Q: The target is head-to-tail joining protein W: MSINTTETNLEAVRVAINDLVRGERLVKIDFVTPEGYKTAKEYTSVSLEELRELERELVSSLNPTPIMQSLGVEIEF

The starting binder is a nanobody, numbered sequentially: EVQLVESGGGLVQAGGSLRLSCVASGITVKRNNLAWYRQPPGNERDWVATIYLILTFYADSVKGRFTVSRDNAKNTLYLQMNSLEPEDTATYYCWDSNNNIWGQGTLVTVSS

The predicted pose of the binder on its target:
Amino acid sequence: MSINTTETNLEAVRVAINDLVRGERLVKIDFVTPEGYKTAKEYTSVSLEELRELERELVSSLNPTPIMQSLGVEIEF
Amino acid sequence: EVQLVESGGGLVQAGGSLRLSCVASGITVKRNNLAWYRQPPGNERDWVATIYLILTFYADSVKGRFTVSRDNAKNTLYLQMNSLEPEDTATYYCWDSNNNIWGQGTLVTVSS
């Protein structure tokens, strides 16, 4: 079974953003690499832009090139 | 030509510091997952540290003593090694996981 660490990290970042927006003073995220190595980082609302940038980078990693589709390019029924 | 070249290794006494560099050429490593591994004499290659986006990851044995960083303008990965111990003696390699490219290694020897 493949481990999709980018999805794991993305979910963790999204939960942390949500918690901070709801008023949590401090959140902790445990990040993981594709190789399974882990680290923990703590964030506050001052760090919110950093978390949103990390969210964007993780999303881009999952969908690195949204393919612009012309009509009929895909095999559709 | 695509390659990673490590430098900065040498002989140092226990408690000392070294900074290793890994310069990439022929590729841009700006957002790549980059790592340091080390191979102690007579042993297998062990993971040391990884930089992934803005995140840094460390093996327990080096946490608090080593710092990995990246300078995108110079296309270079660094490993700052402080409080060196004889057990840190190894050939240190950089690795670009996105391209599966290894450097040739730089030897670090820590004497007691």

A: Every structure and binding effect described here is inferred by computation, not observed.

Q: The first design makes T56→Q and F57→W in the binder's CDR2. T56 grazes target T39, while F57 lies against target F31, V32, T33, Y37, K38 and T39. Tighter or looser binding?

A: Looser, by prediction, with no reliable placement of the binder. Tryptophan may be too bulky for the strand surface that phenylalanine covers, though either mutation could be responsible.

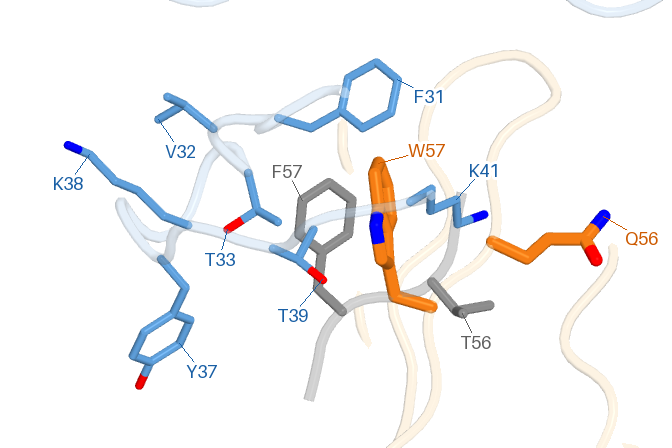
F57→W and T56→Q near target F31, T33, Y37 and T39, with old side chains gray, new ones orange and target residues blue. Throughout, dashed lines are the polar contacts of just the one model drawn; the text counts only contacts that most of the models share.

Q: Binder R31 in CDR1 has no lasting contact, and Y52 in CDR2 rests on target L58. Would R31→K with Y52→R likely compromise the binder's hold?

A: Yes, the predicted hold is much weaker, and no dependable pose emerges. R31→K keeps its charge, so the likelier problem is replacing an aromatic ring with a charged group beside a leucine.

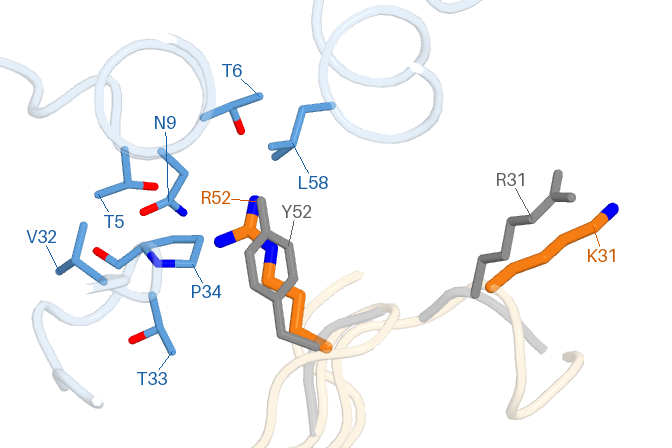
Y52→R and R31→K laid onto the parent's pose, with target T6, N9, P34 and L58.

Q: Binder L53 touches target E57 and L58, L55 touches target F31 and L54, and F57 covers the strands. Indicate whether L53→V, L55→E and F57→Y together raise, lower or preserve binding.

A: They lower predicted binding sharply, leaving the pose uncertain. Burying glutamate against two hydrophobic residues is probably costly, but the shorter valine and the added hydroxyl may also matter.

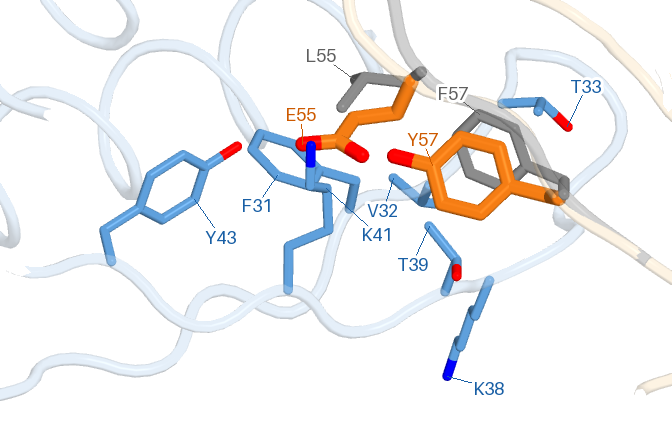
F57→Y and L55→E laid onto the parent's pose, with target F31, T33, T39 and K41.

Q: Tighter or looser after T56→H and F57→Q, at the binder positions that brush target T39 and span its strands?

A: Looser in the prediction, without a settled pose. Glutamine lacks phenylalanine's flat, nonpolar face, which may explain it, although histidine's part is unknown.

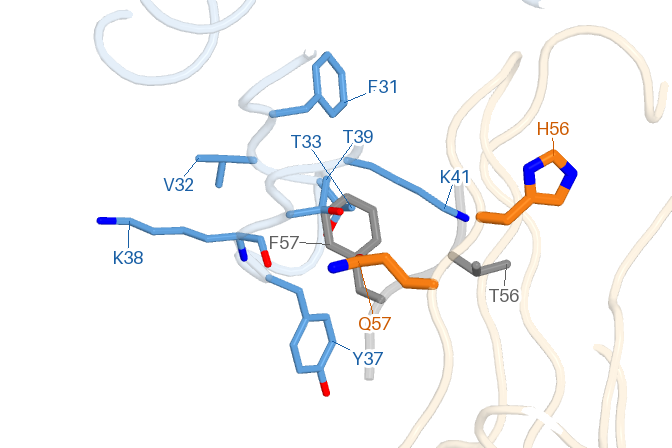
F57→Q and T56→H beside target F31, T33, Y37 and T39.

Q: Binder T50 in CDR2 rests on target T33, which F57 also touches. Would T50→I with F57→Y likely compromise the hold?

A: Yes, severely in the prediction, and the binder finds no convincing position. Both side chains grow, so they might crowd the area around target T33. The starting design remains the parent sequence.

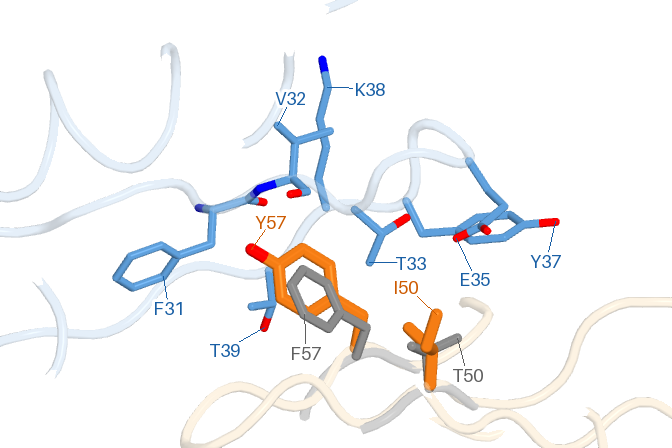
F57→Y and T50→I laid onto the parent's pose, with target F31, T33, E35 and Y37.

Q: Binder V29 in CDR1 makes no persistent contact, and L55 sits against target F31 and L54. Indicate whether V29→Y with L55→I raises, lowers or preserves binding.

A: It raises predicted binding, and this becomes the parent sequence. Y29 makes no regular contact either, and I55 keeps the same partners, but the pose shifts. Binder N33 gains a hydrogen bond to target E35, and binder Y52 meets target T33 and P34. Binder T50 leaves target T33, and binder L53 leaves target E57. Branched isoleucine may reseat the loop while staying hydrophobic, though neither mutation can be credited alone.

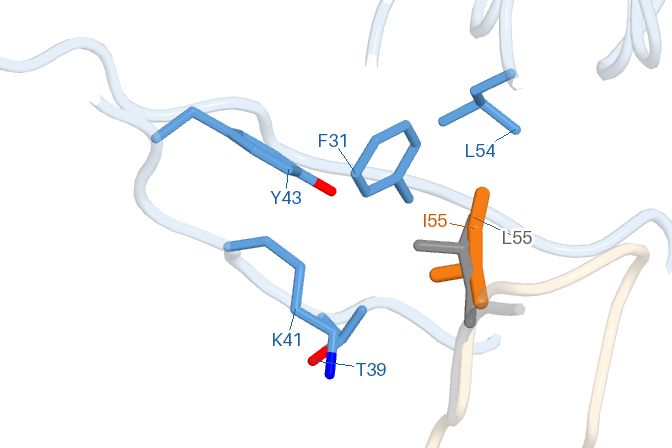
L55→I among target F31, T39, K41, Y43 and L54.

Q: Binder I54 in CDR2 leans on target L54, and S97 in CDR3 hydrogen-bonds to target E35. Tighter or looser after I54→V and S97→Y?

A: Looser, as modelled. In a shifted pose, V54 only skims target L54 and E57, while Y97 lies against target P34 and E35 without the hydrogen bond. Thinner packing and the lost bond could each contribute.

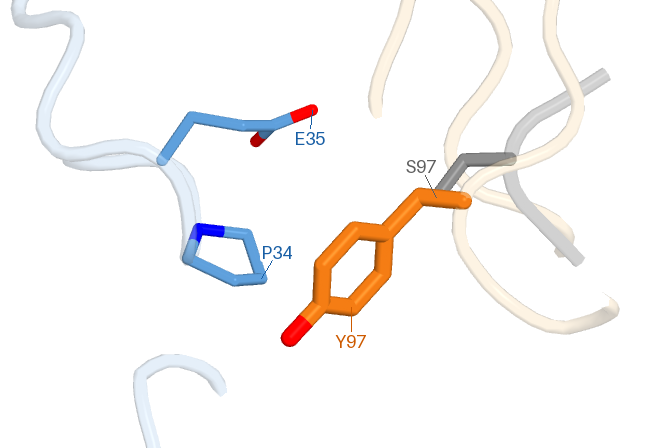
S97→Y beside target P34 and E35.

Q: Would I54→W alone, replacing that contact with target L54, likely compromise the hold?

A: Unlikely; the predicted hold tightens, and W54 joins the parent sequence. It lies along target E50, E53 and L54 and hydrogen-bonds to E50. The indole probably suits this helix because it covers nonpolar atoms while offering an NH to a carboxylate.

The pose also moves. Binder T50 regains target T33, and binder Y52 trades target T6 and T33 for packing on L58 and a hydrogen bond to S61. Binder N33 loses its bond to target E35.

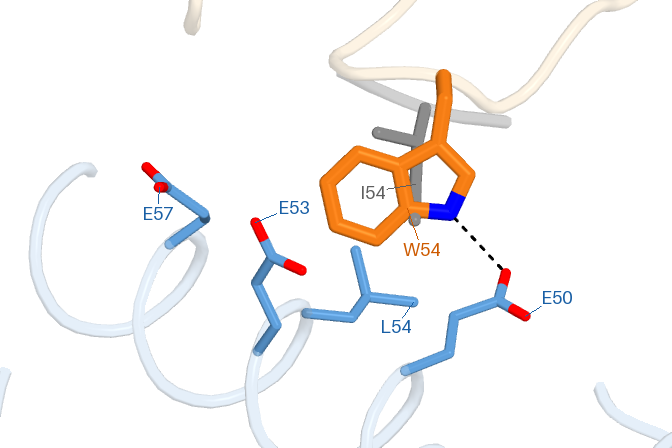
I54→W beside target E50, E53, L54 and E57.

Q: Binder W54 now lies on that helix, and I55 touches target F31. Indicate whether W54→L with I55→L raises, lowers or preserves binding.

A: It lowers predicted binding. Binder L54 touches target E53, L54 and E57, and L55 touches target F31 and L54. The pose shifts, breaking a salt bridge between binder R31 and target E57. Leucine cannot replace the hydrogen bond to target E50, which plausibly explains part of the loss.

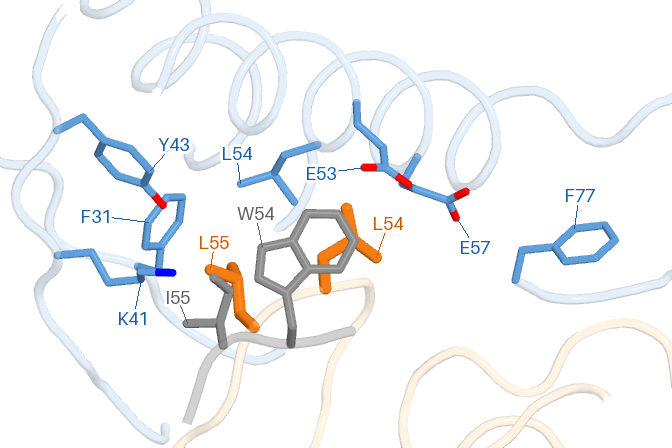
W54→L and I55→L with target F31, E53, L54 and E57.

Q: Binder Y52 contacts target L58 and S61, L53 contacts target E57 and L58, and F57 spans the strands. Tighter or looser after Y52→D, L53→Y and F57→Q?

A: Much looser by prediction, with no trustworthy pose. Two aromatic contacts give way to polar groups, and aspartate adds negative charge near an acidic helix. The individual effects cannot be separated.

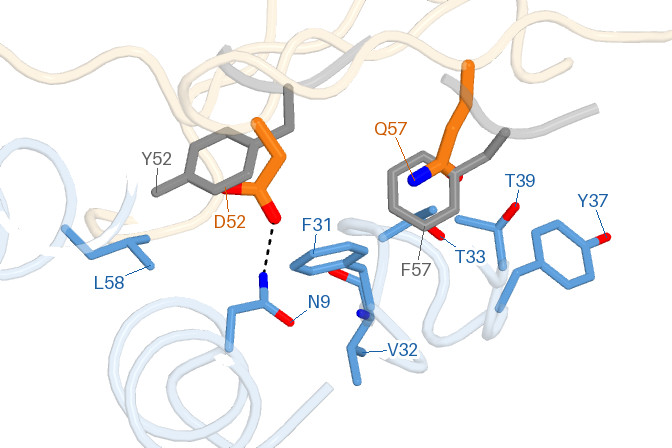
F57→Q and Y52→D with target N9, F31, T33, Y37 and L58.

Q: Would F57→L with S97→A likely compromise the hold? Besides binder F57's broad strand contact, this involves only S97's light touch on target E35.

A: Yes, the computed hold is far weaker and the pose unresolved. Leucine is still hydrophobic, so the ring's shape may matter at 57, though the lost serine hydroxyl could too.

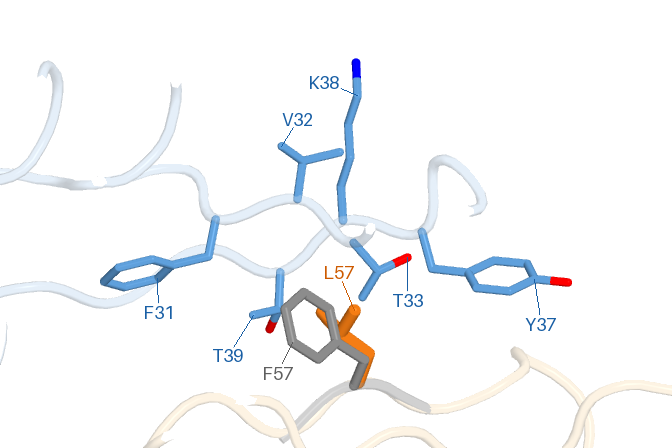
F57→L laid onto the parent's pose, with target F31, V32, T33, Y37, K38 and T39.

Q: Binder R31 forms a salt bridge with target E57 and touches S60 and S61. Binder I55 meets target F31, and W95 in CDR3 rests on target E35. Indicate whether R31→Q, I55→M and W95→K raise, lower or preserve binding.

A: They lower predicted binding greatly. M55 still meets target F31, but Q31 and K95 make no sustained contact. In the shifted pose, binder N33, Y37 and Y52 hydrogen-bond to target E35, Y37 and T6 respectively, while binder T50 and Y52 lose their earlier partners. Lost contacts or methionine's flexibility might outweigh those gains.

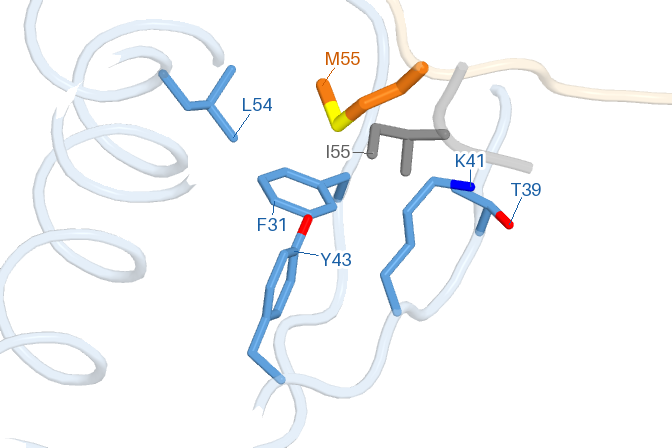
I55→M among target F31, T39, K41, Y43 and L54.

Q: Binder Y52 meets target L58 and S61, W54 bonds to target E50, and T56 brushes target T39 and K41. Tighter or looser after Y52→Q, W54→I and T56→K?

A: Far looser in the model, which cannot place the binder reliably. Two rings disappear, reversing the favorable I54→W step along the way, and the new lysine may be repelled by target K41.

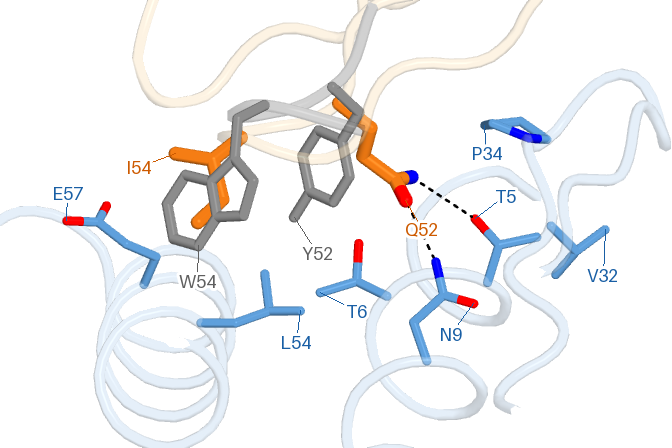
Y52→Q and W54→I with target T6, N9, P34, L54 and E57.

Q: Would Y52→S, T56→I and F57→Y likely compromise the hold? The old residues meet target L58 and S61, the edge of T39 and K41, and the broad strand surface, respectively.

A: Yes, heavily by prediction, with no clear pose. Serine gives up most of tyrosine's packing area. F57→Y has now appeared in three much weaker predictions, suggesting an unwelcome hydroxyl, though it never appears alone.

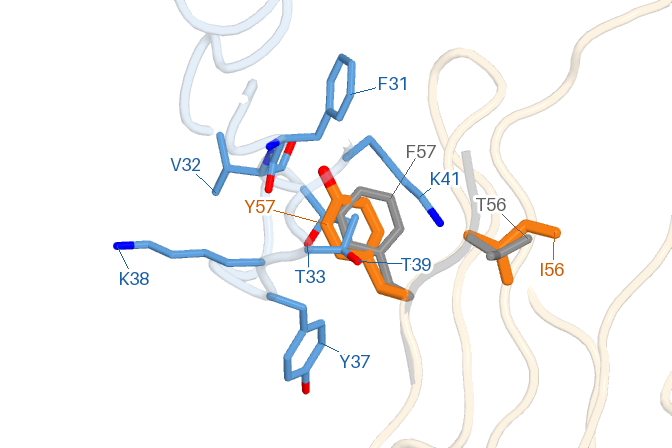
F57→Y and T56→I laid onto the parent's pose, with target F31, T33, Y37, T39 and K41.

Q: Binder R31 pairs with target E57, W95 rests on target E35, and S97 grazes E35. Indicate whether R31→L, W95→K and S97→G raise, lower or preserve binding.

A: They raise predicted binding, and all three enter the parent sequence. L31 and K95 have no stable contact, and G97 only grazes target E35. The pose shifts so that binder N33 and framework Y37 hydrogen-bond to target E35 and Y37. Binder Y52 moves from target L58 and S61 to P34, and binder T50 loosens from target T33.

The mutated residues' own contacts do not explain the gain. W95→K also occurs in a much weaker prediction, so its context seems to matter.

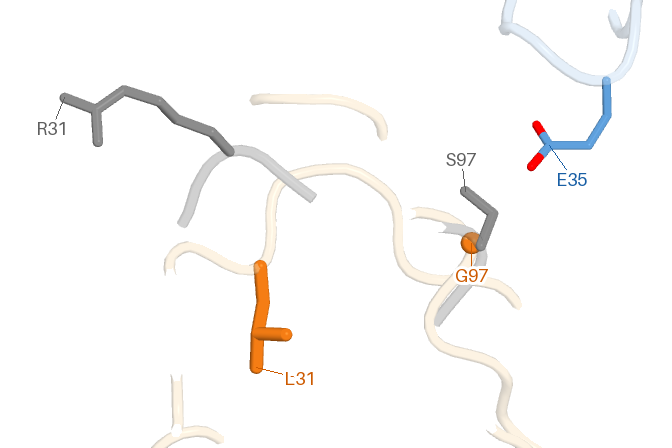
R31→L and S97→G with target E35, the old binder laid onto the new pose.

Q: Binder W54 now covers target E50, E53, L54 and E57, still hydrogen-bonding to E50. Tighter or looser after W54→Q?

A: Much looser, by prediction. Q54 scarcely reaches target E53 and E57. Glutamine can donate hydrogen bonds too, so that ability alone seems insufficient without the indole's broad surface.

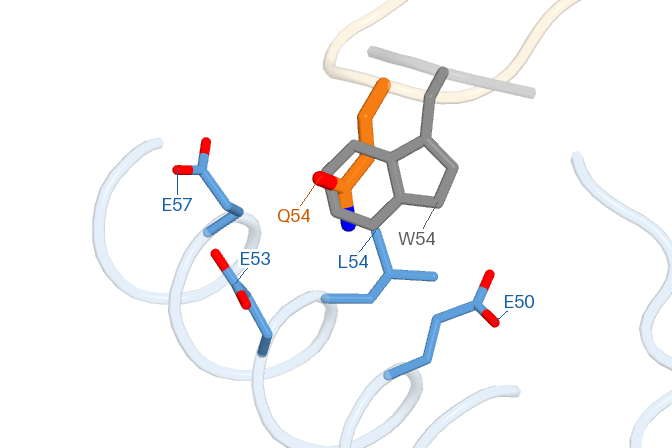
W54→Q beside target E50, E53, L54 and E57.

Q: Binder Y52 rests on target P34. Would Y52→Q likely compromise the hold?

A: Yes, the expected loss is large. Q52 hydrogen-bonds to target N9, but binder K30 loses its salt bridge with target E57, the bond between the two Y37 residues breaks, and binder W54 loses packing on target E50. Tyrosine against proline may therefore help position the wider interface.

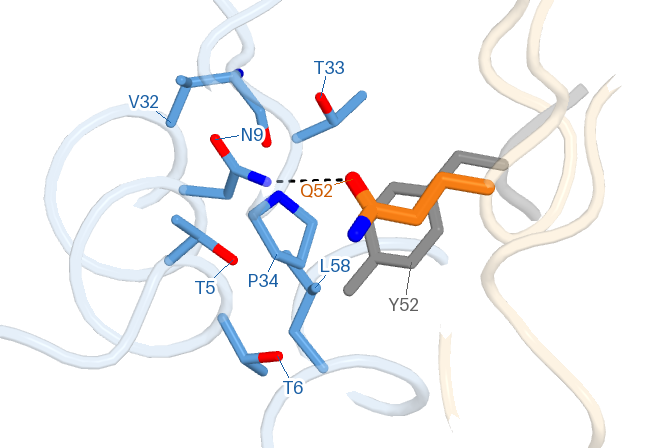
Y52→Q among target T6, N9, T33, P34 and L58.

Q: Indicate whether Y52→W, at that same contact with target P34, raises, lowers or preserves binding.

A: It lowers predicted binding, though less than glutamine does. W52 lies against target N9 and L58 instead of P34, and binder L53 loses target L58. A ring seems helpful here, but the larger one may displace its neighbor.

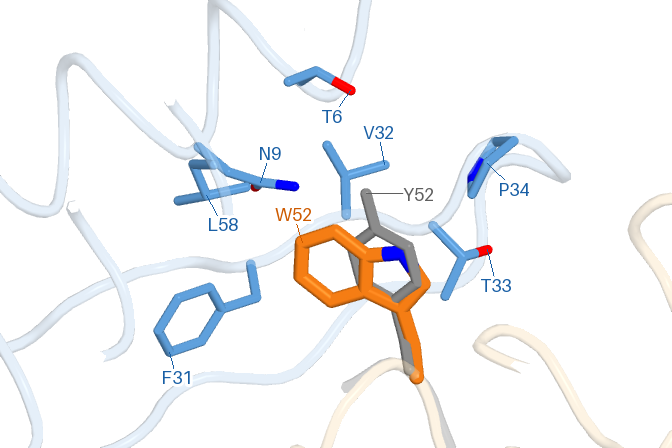
Y52→W among target T6, N9, T33, P34 and L58.

Q: Binder N33 in CDR1 hydrogen-bonds to target E35, and T50 lightly touches target T33 and Y37. Tighter or looser after N33→V and T50→I?

A: Far looser, as computed. Neither new residue keeps a contact, and the pose shifts, losing the bond between the Y37 residues and binder Y52's contact with target P34. Valine's side chain cannot bond to glutamate, and isoleucine may add crowding, so either could be responsible.

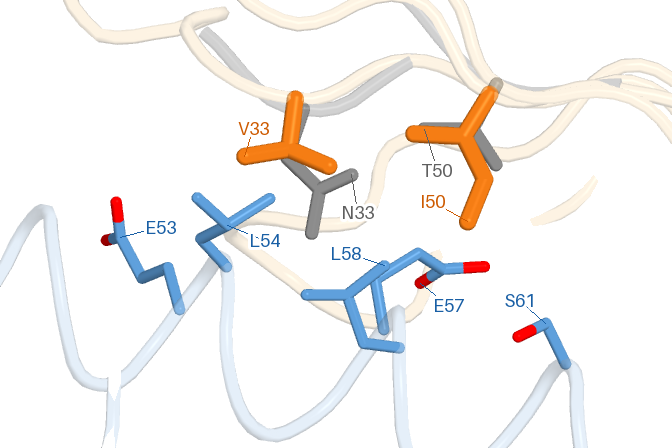
N33→V and T50→I, the old binder laid onto the new pose, with target E53, L54, E57, L58 and S61.

Q: Which design is best overall?

A: The parent sequence carrying V29→Y, R31→L, I54→W, L55→I, W95→K and S97→G. Its predicted binding is far better than the starting design's, and its interface is modelled with confidence.

Its sequence is: EVQLVESGGGLVQAGGSLRLSCVASGITYKLNNLAWYRQPPGNERDWVATIYLWITFYADSVKGRFTVSRDNAKNTLYLQMNSLEPEDTATYYCKDGNNNIWGQGTLVTVSS

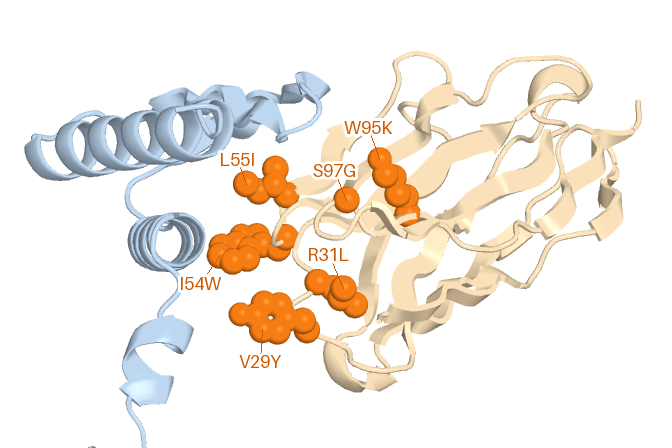
The whole final complex, target pale blue and binder pale orange, with side chains that differ from the start as orange spheres.

Q: What does this target want from a binder?

A: The predictions favor an aromatic, hydrophobic CDR2 spanning the target's strands and helix. Single mutations give the clearest support to binder W54, covering target E50, E53, L54 and E57, and binder Y52, resting on target P34. Binder F57 covers the strands around target F31 and T39; every design replacing it fares worse, though always with other mutations. Aliphatic side chains fill in, with binder L53 against target E57 and L58, and binder I55 against target F31, K41 and L54.

Around this core, the favored model pairs binder K30 with target E57, binder N33 with target E35, and binder Y37 and W47 with target Y37.

The predictions argue against smaller side chains at binder position 54 and against glutamine or tryptophan at 52. More tentatively, they disfavor replacing F57, putting charge at 52 or 55, and using isoleucine at 50. Here, a new hydrogen bond does not appear to repay the loss of a well-fitted ring.